# Shaping a nanobody against a DUF1249 protein

A tryptophan in a loop offered a broad aromatic face at this site on a DUF1249 domain-containing protein from Zoogloea. Around it lay strands, a stretch of helix and further loops. A script mutated a nanobody (VHH) against this surface, building each step on the best design so far, the working design. All structures and outcomes here were computed, and none was checked by experiment.

Target: MKPGEKVLSLEANQAWAKRIYKKLLVVVPDLWEISEYGKSRVEGYGDLNLGVLVVAEGYRRIALSHYWKHDSGDMIPDPDMEIGVYREWEMAEALTYQDMYQYNDVYSGPDGQADRRYYLHCNAFLEKWLEALAEQGHLLRKEK

Starting nanobody: EVQLVESGGGLVQAGGSLRLSCVASGISLKSIPWAWYRQPPGNERDWVATISNLGTLYADSVKGRFTVSRDNAKNTLYLQMNSLEPEDTATYYCWDMKYNIWGQGTLVTVSS

Backbone model:
């Protein structure tokens, strides 16, 4: 037995990405219709921002973020995550994570391969974060 | 300059096989994802297959007959097409989804 040698099979990674996609659509049901930006405000919680970074047929790269305004006027990410989303596959995956202290690019390994540790940590964080956002009542819909 | 160039298209008999290539220049293409699309004459562009870290996924119409592979040393994406049918007749395009760049296309004609 080799713990950590192959953390997830291809099928397990795909199943994980499908779970993340479903949880993403709970928070962002209009993901495929929002053109540029969205914001969700829930009393008692930080605002959730959506940015649409890349639009292609059946694919989007989006950013979900919380920002805090420091007394100095600076906007501080906590966090800002970029997510790749595949329509026909119903899959989503973490691409980057950024906060005040760090920036992690999942596909920063040799030849553009996933860094195994970033892949696991960023997707696990994203899944839990989406669950929390849904529980808090965050919802991003296309504005009229 | 970033360019994608497809090649390997041509006329082939039904039941035959063909291998398409998509060569990238100006960027390192180990980054993902990549896709193959096709445009049948007089029709819209249809998704064929995608290669990413989540695997290689195929449209139902080509599953089991087509295989995508990649040669990182040559910055080349391949589409192996077996058991070709007349309905596979189309111009085939590769697409760099990270940089949102399309190739010029290569025509595949499958005769009965």
């Amino acid at each position: 037995m080799k713990p950590g040698e192959k953390v997830l099979s291809l099928e397990a990674n795909q199943a994980w990405a499908k779970r993340i996609y479903k949880k993403l659509l709970v928070v962002v049901p209009d993901l495929w219709e929002i053109s540029e930006y969205g914001k969700s405000r829930v009393e008692g919680y930080g605002d959730l921002n959506l940015g649409v970074l890349v639009v292609a047929e059946g694919y989007r790269r989006i950013a979900l973020s919380h920002y805090w305004k420091h007394d100095s006027g600076d906007m501080i990410p906590d966090p800002d995550m970029e997510i790749g989303v595949y329509r026909e596959w119903e899959m989503a995956e973490a691409l980057t994570y950024q906060d005040m202290y760090q920036y992690n690019d999942v596909y920063s390994g040799p030849d553009g391969q996933a860094d195994r540790r970033y892949y696991l940590h960023c997707n696990a964080f994203l899944e839990k974060w989406l669950e929390a956002l849904a529980e808090q009542g965050h919802l991003l819909r296309k504005e009229k | 300059e970033v360019q994608l160039v497809e090649s390997g298209g041509g006329l082939v008999q039904a039941g035959g096989s063909l291998r398409l290539s998509c060569v990238a220049s100006g960027i390192s293409l180990k980054s993902i994802p990549w896709a193959w699309y096709r445009q049948p004459p007089g029709n819209e562009r249809d998704w064929v297959a995608t290669i990413s870290n989540l695997g290689t996924l195929y449209a139902d119409s080509v599953k089991g007959r087509f295989t995508v592979s990649r040669d990182n040393a040559k910055n080349t994406l391949y589409l192996q097409m077996n058991s070709l049918e007349p309905e596979d007749t189309a111009t085939y395009y590769c697409w760099d989804m990270k940089y949102n760049i399309w190739g010029q296309g290569t025509l595949v004609t499958v005769s009965s």

Numbering runs sequentially along each chain and follows no antibody scheme.

The tryptophan was the target's Trp89, and the starting nanobody met it with framework Trp47 and with Thr50, Ser52 and Leu57 of CDR2. Also in CDR2, Leu54 lay among the target's Asn13, Ala17, Tyr86, Met91 and Glu93, while Asn53 hydrogen-bonded to the target's Tyr107. CDR1 touched the target's Asp111 and Tyr86, CDR3 touched Ala56 and Tyr59, and the nanobody's Tyr37 hydrogen-bonded to the backbone of the target's Glu57.

## Step 1: G55I

G55I, in CDR2, sharply lowered predicted affinity. Gly55 had only grazed the target's Leu10 and Gln14, and with isoleucine there the nanobody had no reliable pose. Glycine takes up little room and allows backbone angles that other residues resist, so either property may have mattered.

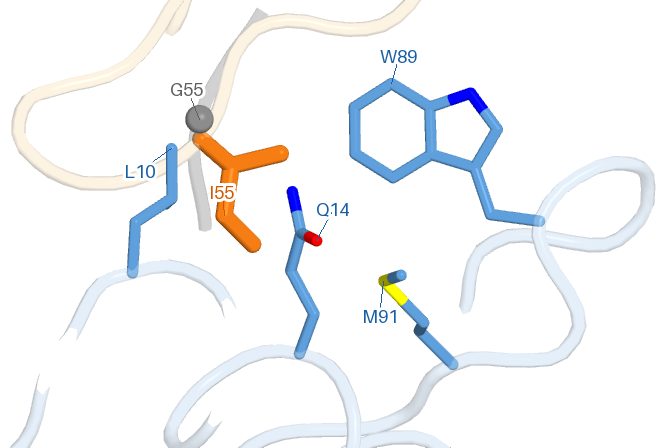
G55I laid onto the earlier pose near Leu10, Gln14, Trp89 and Met91, with the old residue gray, the new one orange and the target blue. These views use one predicted model apiece and draw its polar contacts as dashes; the description keeps to bonds found in a majority of the models.

## Step 2: S52T

With S52T in CDR2, the nanobody outperformed the start in silico and became the working design. Ser52 had rested against the target's Trp89, whereas Thr52 leaned on Tyr86. The nanobody's Pro33 lost its contact with that tyrosine, and Leu54 added packing against the target's Gln14. Threonine keeps the hydroxyl and adds a methyl, which plausibly filled a small gap beside the aromatic ring.

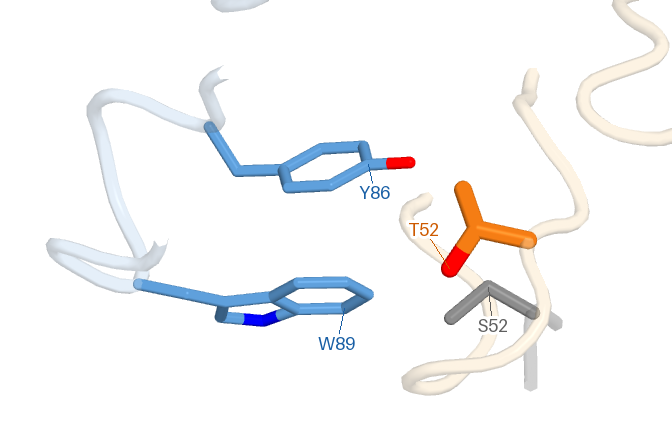
S52T beside the target's Tyr86 and Trp89.

## Step 3: G55H

The G55H variant underperformed badly in silico. In the working design Gly55 just brushed the target's Trp89, and histidine left no dependable binding arrangement. A polar ring had fared like a branched hydrocarbon, suggesting that the trouble lay in having a side chain here.

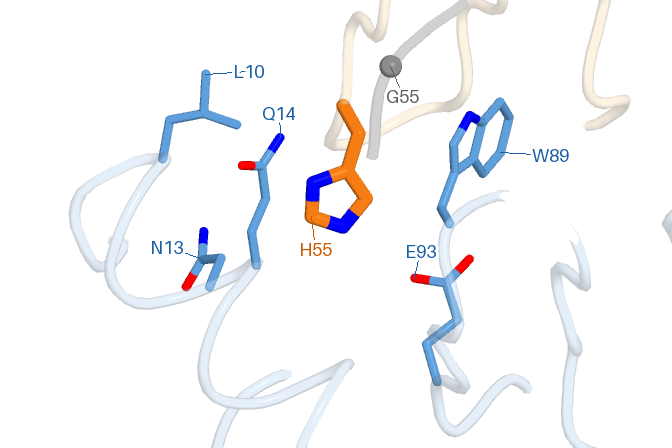
G55H with the target's Leu10, Asn13, Gln14, Trp89 and Glu93.

## Step 4: L57Q

Predicted affinity fell with L57Q in CDR2. Glutamine lay against the target's Trp89 as leucine had, though the nanobody's Leu54 no longer packed against Gln14. An amide is costlier to take out of water than a hydrocarbon, so it probably gained less from covering the ring.

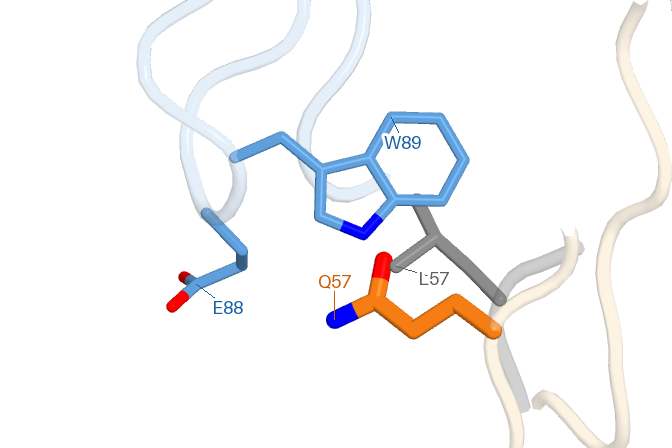
L57Q next to the target's Glu88 and Trp89.

## Step 5: T52E

T52E gave a much lower predicted affinity. Thr52 had nestled against the target's Tyr86, but the glutamate variant could not be placed with confidence. A long, charged side chain was probably hard to accommodate among aromatic rings, and the target's nearby Glu93 may have repelled it.

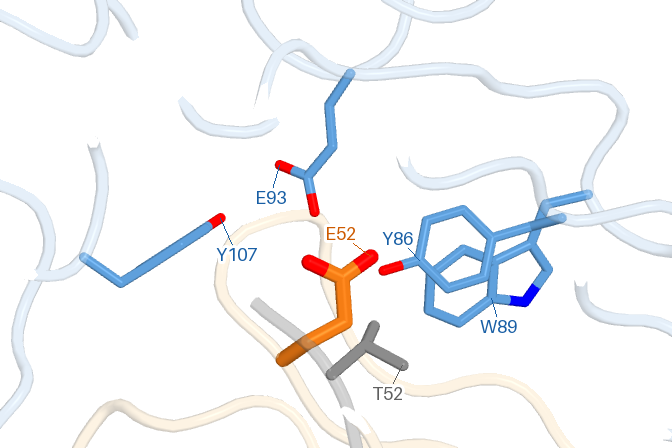
T52E among the target's Tyr86, Trp89, Glu93 and Tyr107.

## Step 6: T52I

Isoleucine at the same position, T52I, underperformed the working design in silico. It kept the contact with the target's Tyr86 and reached Trp89 too, but its neighbors paid: Asn53 lost its hydrogen bond to the target's Tyr107, and Leu54 its packing against Gln14 and Trp89. The extra bulk, or the missing hydroxyl, may have unsettled the loop.

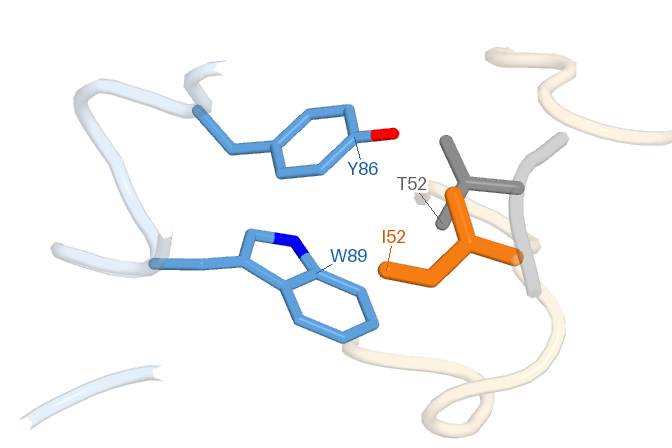
T52I with the target's Tyr86 and Trp89.

## Step 7: L54V

Shortening a CDR2 leucine through L54V cut predicted affinity steeply. Leu54 had touched the target's Asn13, Gln14, Tyr86, Trp89, Met91 and Glu93, with a backbone hydrogen bond to Gln14. Valine yielded no trustworthy pose. Though also hydrophobic, it branches closer to the backbone and probably could not fill the same pocket.

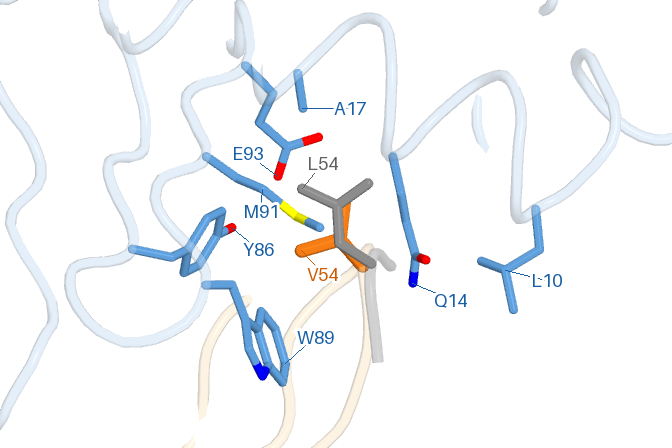
L54V amid the target's Leu10, Gln14, Ala17, Tyr86, Trp89, Met91 and Glu93.

## Step 8: G55Y

G55Y left predicted affinity far lower. The glycine's faint contact with the target's Trp89 gave way to a complex with no settled pose. Aliphatic, polar and aromatic replacements had now behaved alike, consistent with a tight space or a turn that needed glycine.

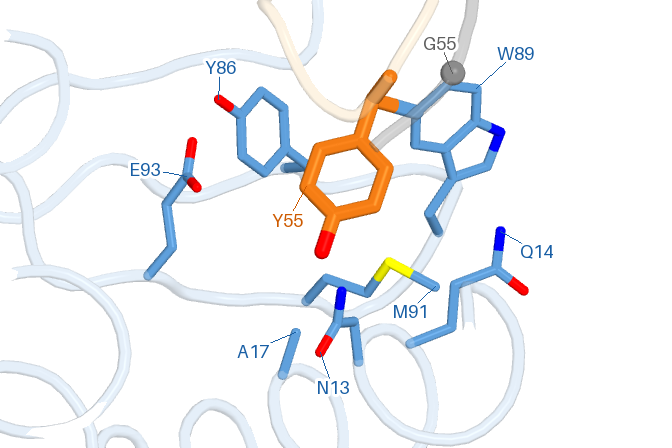
G55Y near the target's Asn13, Gln14, Ala17, Tyr86, Trp89, Met91 and Glu93.

## Step 9: L57K

The L57K mutation underperformed in silico. Lysine still rested on the target's Trp89, while the nanobody's Asn53 lost its hydrogen bond to Tyr107. Lysine can interact favorably with aromatic rings, but here, like glutamine, it seemed a poorer partner than a fully nonpolar side chain.

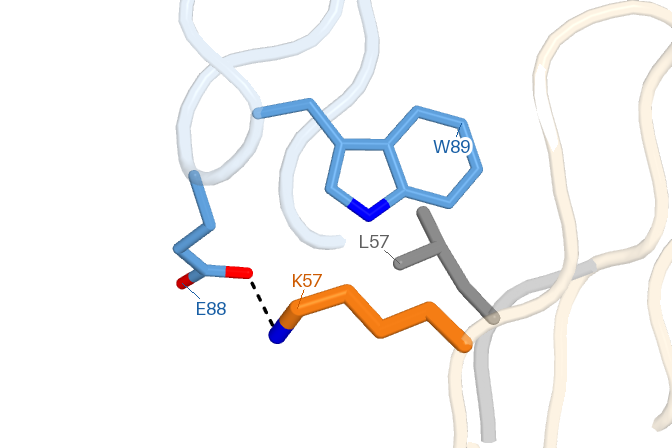
L57K beside the target's Glu88 and Trp89.

## Step 10: Y99D

Y99D, in CDR3, left predicted affinity essentially unchanged, and the working design kept its tyrosine. Tyr99 had skimmed the target's Asp105, and aspartate made no lasting contact, as befits a peripheral position. The nanobody also lost Asn53's hydrogen bond to Tyr107 and Leu54's packing against Gln14, so neither appeared decisive.

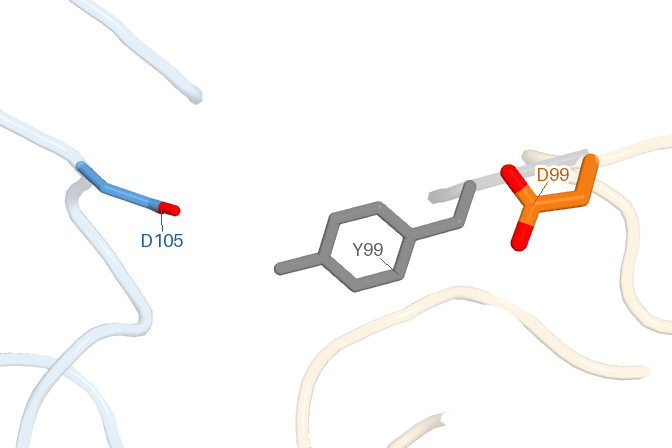
Y99D near the target's Asp105.

## Step 11: L54W

Predicted affinity was lower with L54W. Tryptophan retained leucine's packing partners and reached the target's Leu10, but the backbone hydrogen bond to Gln14 disappeared. Farther away, the nanobody's Met97 gained contact with the target's Ala56, while Tyr37 lost its hydrogen bond to the Glu57 backbone. The larger ring apparently fitted only at the expense of those bonds.

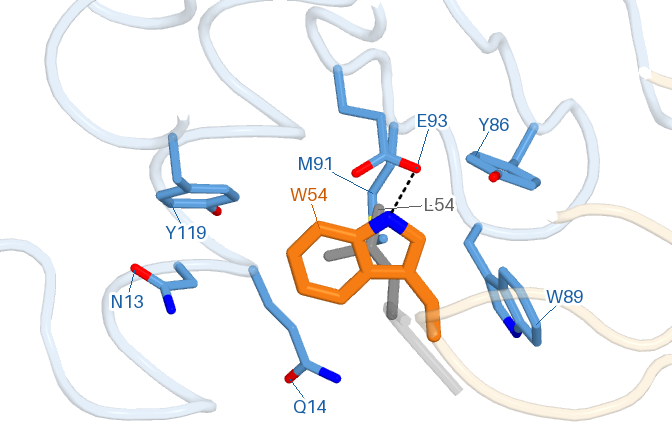
L54W among the target's Asn13, Gln14, Tyr86, Trp89, Met91, Glu93 and Tyr119.

## Step 12: L57F

L57F raised predicted affinity by a wide margin and was carried into the working design. Where leucine had touched only the target's Trp89, phenylalanine touched Met91 as well. A flat, nonpolar ring is a natural partner for both tryptophan and methionine, which could explain why it did what glutamine and lysine had not.

The pose also shifted, so the gain may not have been purely local. The nanobody's Ile32 met the target's Gly112, Tyr37 met Ala56, and Asp46 came close to the like-charged Glu57. Gone were Pro33's contact with the target's Tyr59, Asn53's hydrogen bond to Tyr107 and Leu54's packing against Gln14.

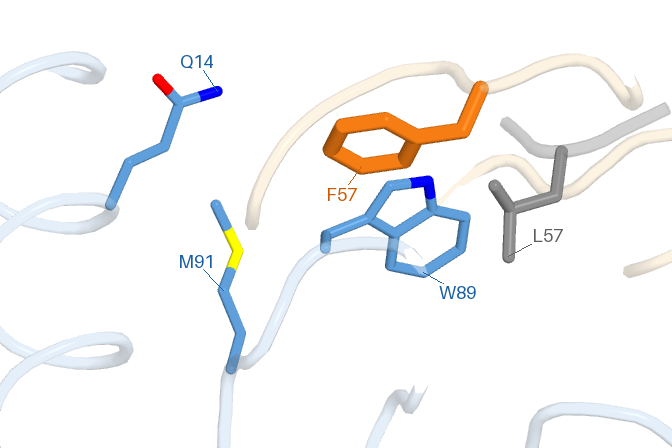
L57F with the target's Gln14, Trp89 and Met91.

## Step 13: I32V

In CDR1, I32V underperformed heavily in silico. Ile32 had rested against the target's Gly112, but valine held no steady contact and the pose moved. The nanobody's Tyr37 lost both Ala56 and its hydrogen bond to Glu57. Pro33 reached the target's Tyr86, and Asp46 left Glu57, but Lys98 approached the similarly positive Arg61. Isoleucine's extra carbon may have helped hold the whole orientation.

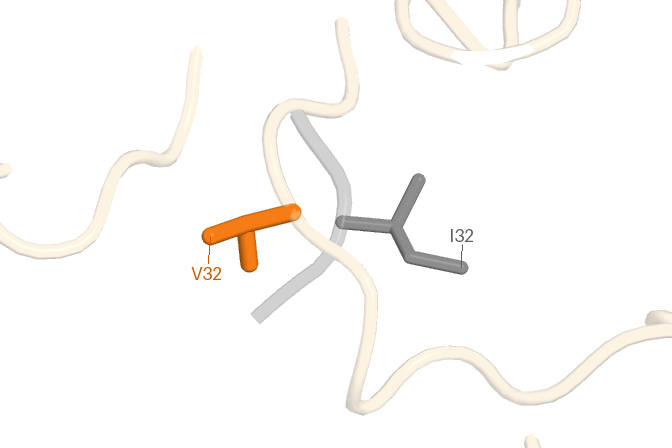
I32V, with the old nanobody laid onto the new pose and no target residue close enough to draw.

## Step 14: L54F

Much lower predicted affinity followed L54F. Leucine had been seated against the target's Asn13, Ala17, Met91 and Glu93, its backbone bonded to Gln14, and phenylalanine produced no credible pose. Size alone could not explain this, since the larger tryptophan had kept a pose, albeit in an earlier working design. Shape probably mattered too.

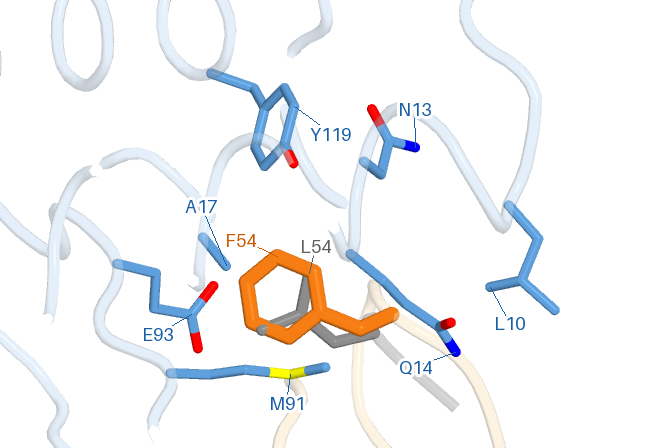
L54F amid the target's Leu10, Asn13, Gln14, Ala17, Met91, Glu93 and Tyr119.

## Step 15: I32E

With I32E, predicted affinity dropped a long way. Glutamate lost isoleucine's contact with the target's Gly112, and the pose shifted. The nanobody's Lys30 gave up a salt bridge to Asp111, Tyr37 again lost Ala56 and the Glu57 bond, and Lys98 again neared Arg61. New contacts from Pro33 to the target's Tyr59 and from Asn72 to the Asp111 backbone did not compensate. As with valine, the likely cause was lost nonpolar contact with this loop.

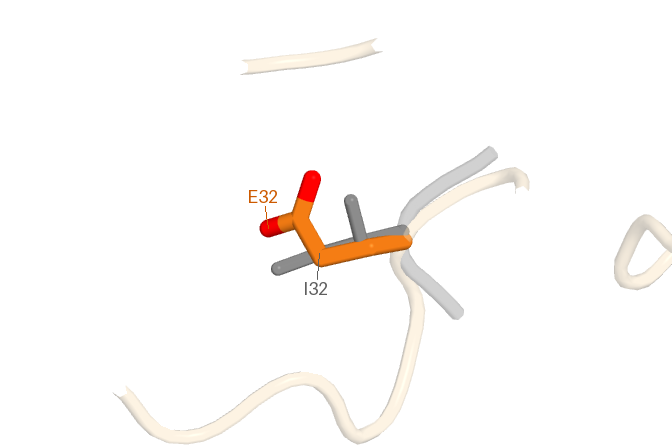
I32E, showing the old nanobody laid onto the new pose, with no target residue near enough to appear.

## Step 16: P33L

The CDR1 mutation P33L outperformed the working design in silico and was kept. Proline had only grazed the target's Tyr86, whereas leucine settled against Tyr107, and neighboring Ile32 gained contact with the target's Gln113. Leucine's longer reach probably helped, as might freeing the backbone from proline's ring.

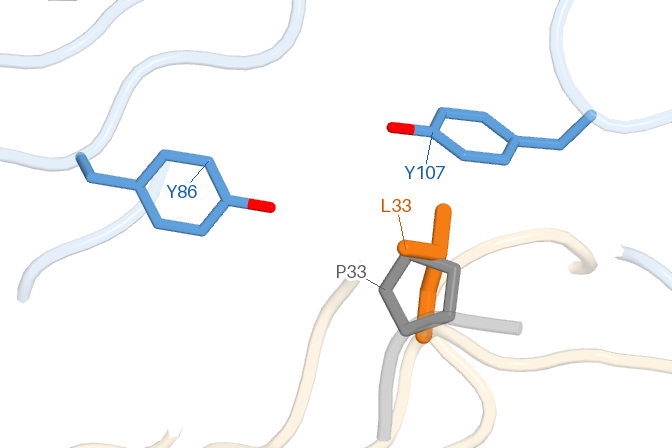
P33L with the target's Tyr86 and Tyr107.

## Step 17: L54S

L54S sent predicted affinity far down. Leucine had filled the space among the target's Asn13, Ala17, Tyr86, Met91 and Glu93, and no convincing pose emerged with serine. Serine has the same backbone groups for bonding to Gln14, so the missing hydrophobic side chain was the likelier problem.

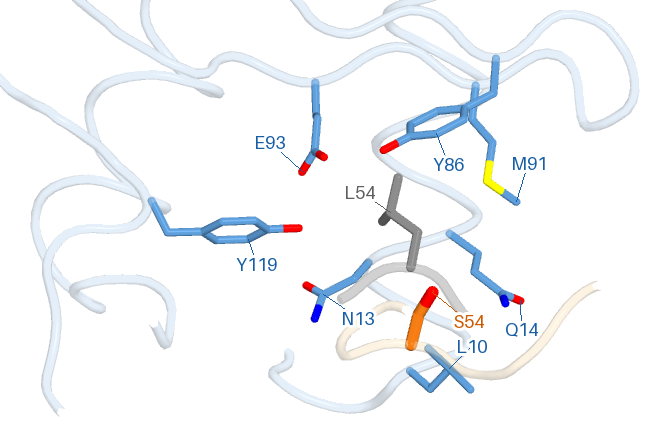
L54S laid onto the earlier pose near the target's Leu10, Asn13, Gln14, Tyr86, Met91, Glu93 and Tyr119.

## Step 18: I32Y

I32Y performed about level with the working design in silico, and isoleucine stayed. Tyrosine made the same contacts with the target's Tyr107, Gly112 and Gln113, while the nanobody's Asn72 picked up Asp111. Although valine and glutamate had been tried before P33L, the pattern suggested a need for ample nonpolar surface, with some freedom of shape.

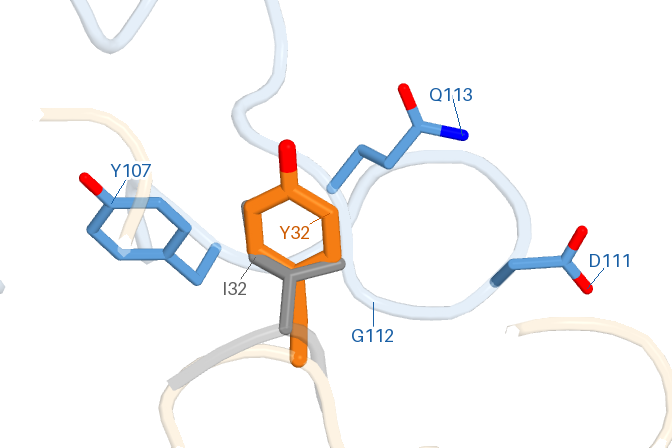
I32Y beside the target's Tyr107, Asp111, Gly112 and Gln113.

## What this target wants

The best design combined S52T, L57F and P33L, and it far outperformed the start in silico, with a confidently predicted interface.

Final nanobody: EVQLVESGGGLVQAGGSLRLSCVASGISLKSILWAWYRQPPGNERDWVATITNLGTFYADSVKGRFTVSRDNAKNTLYLQMNSLEPEDTATYYCWDMKYNIWGQGTLVTVSS

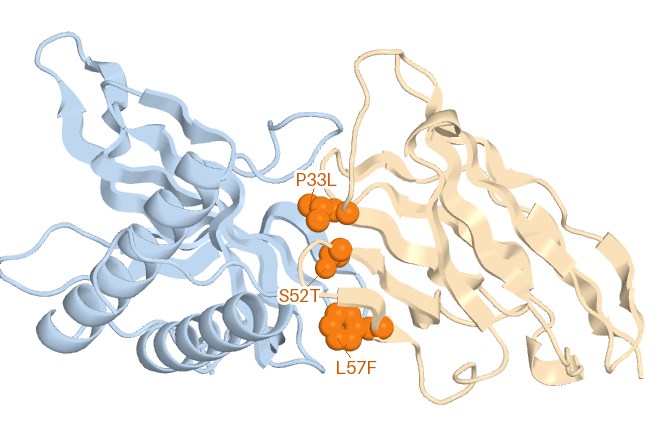
The final complex, with the target pale blue, the nanobody pale orange and the side chains changed from the start as orange spheres.

The predictions favored a closely fitted CDR2. Position 54 did best as leucine, lodged between the target's helix and its Tyr86, Met91 and Glu93, with glycine following at 55. Position 52 preferred threonine, small but able to reach Tyr86. At 57, phenylalanine against the target's Trp89 brought the largest predicted gain. In CDR1, the predictions favored leucine at 33 against Tyr107 and a sizable hydrophobic or aromatic residue at 32 against the Gly112 loop.

Other contacts in the final model were never tested by mutation. The nanobody's Tyr37 and Trp47 hydrogen-bonded to the target's Glu57, Trp95 and Met97 lay against Tyr59, and Lys98 formed a salt bridge with Asp105.

The predictions argued against replacing Gly55, resizing Leu54, putting polar or charged residues at 57, placing bulk or negative charge at 52, and shortening position 32 or making it acidic.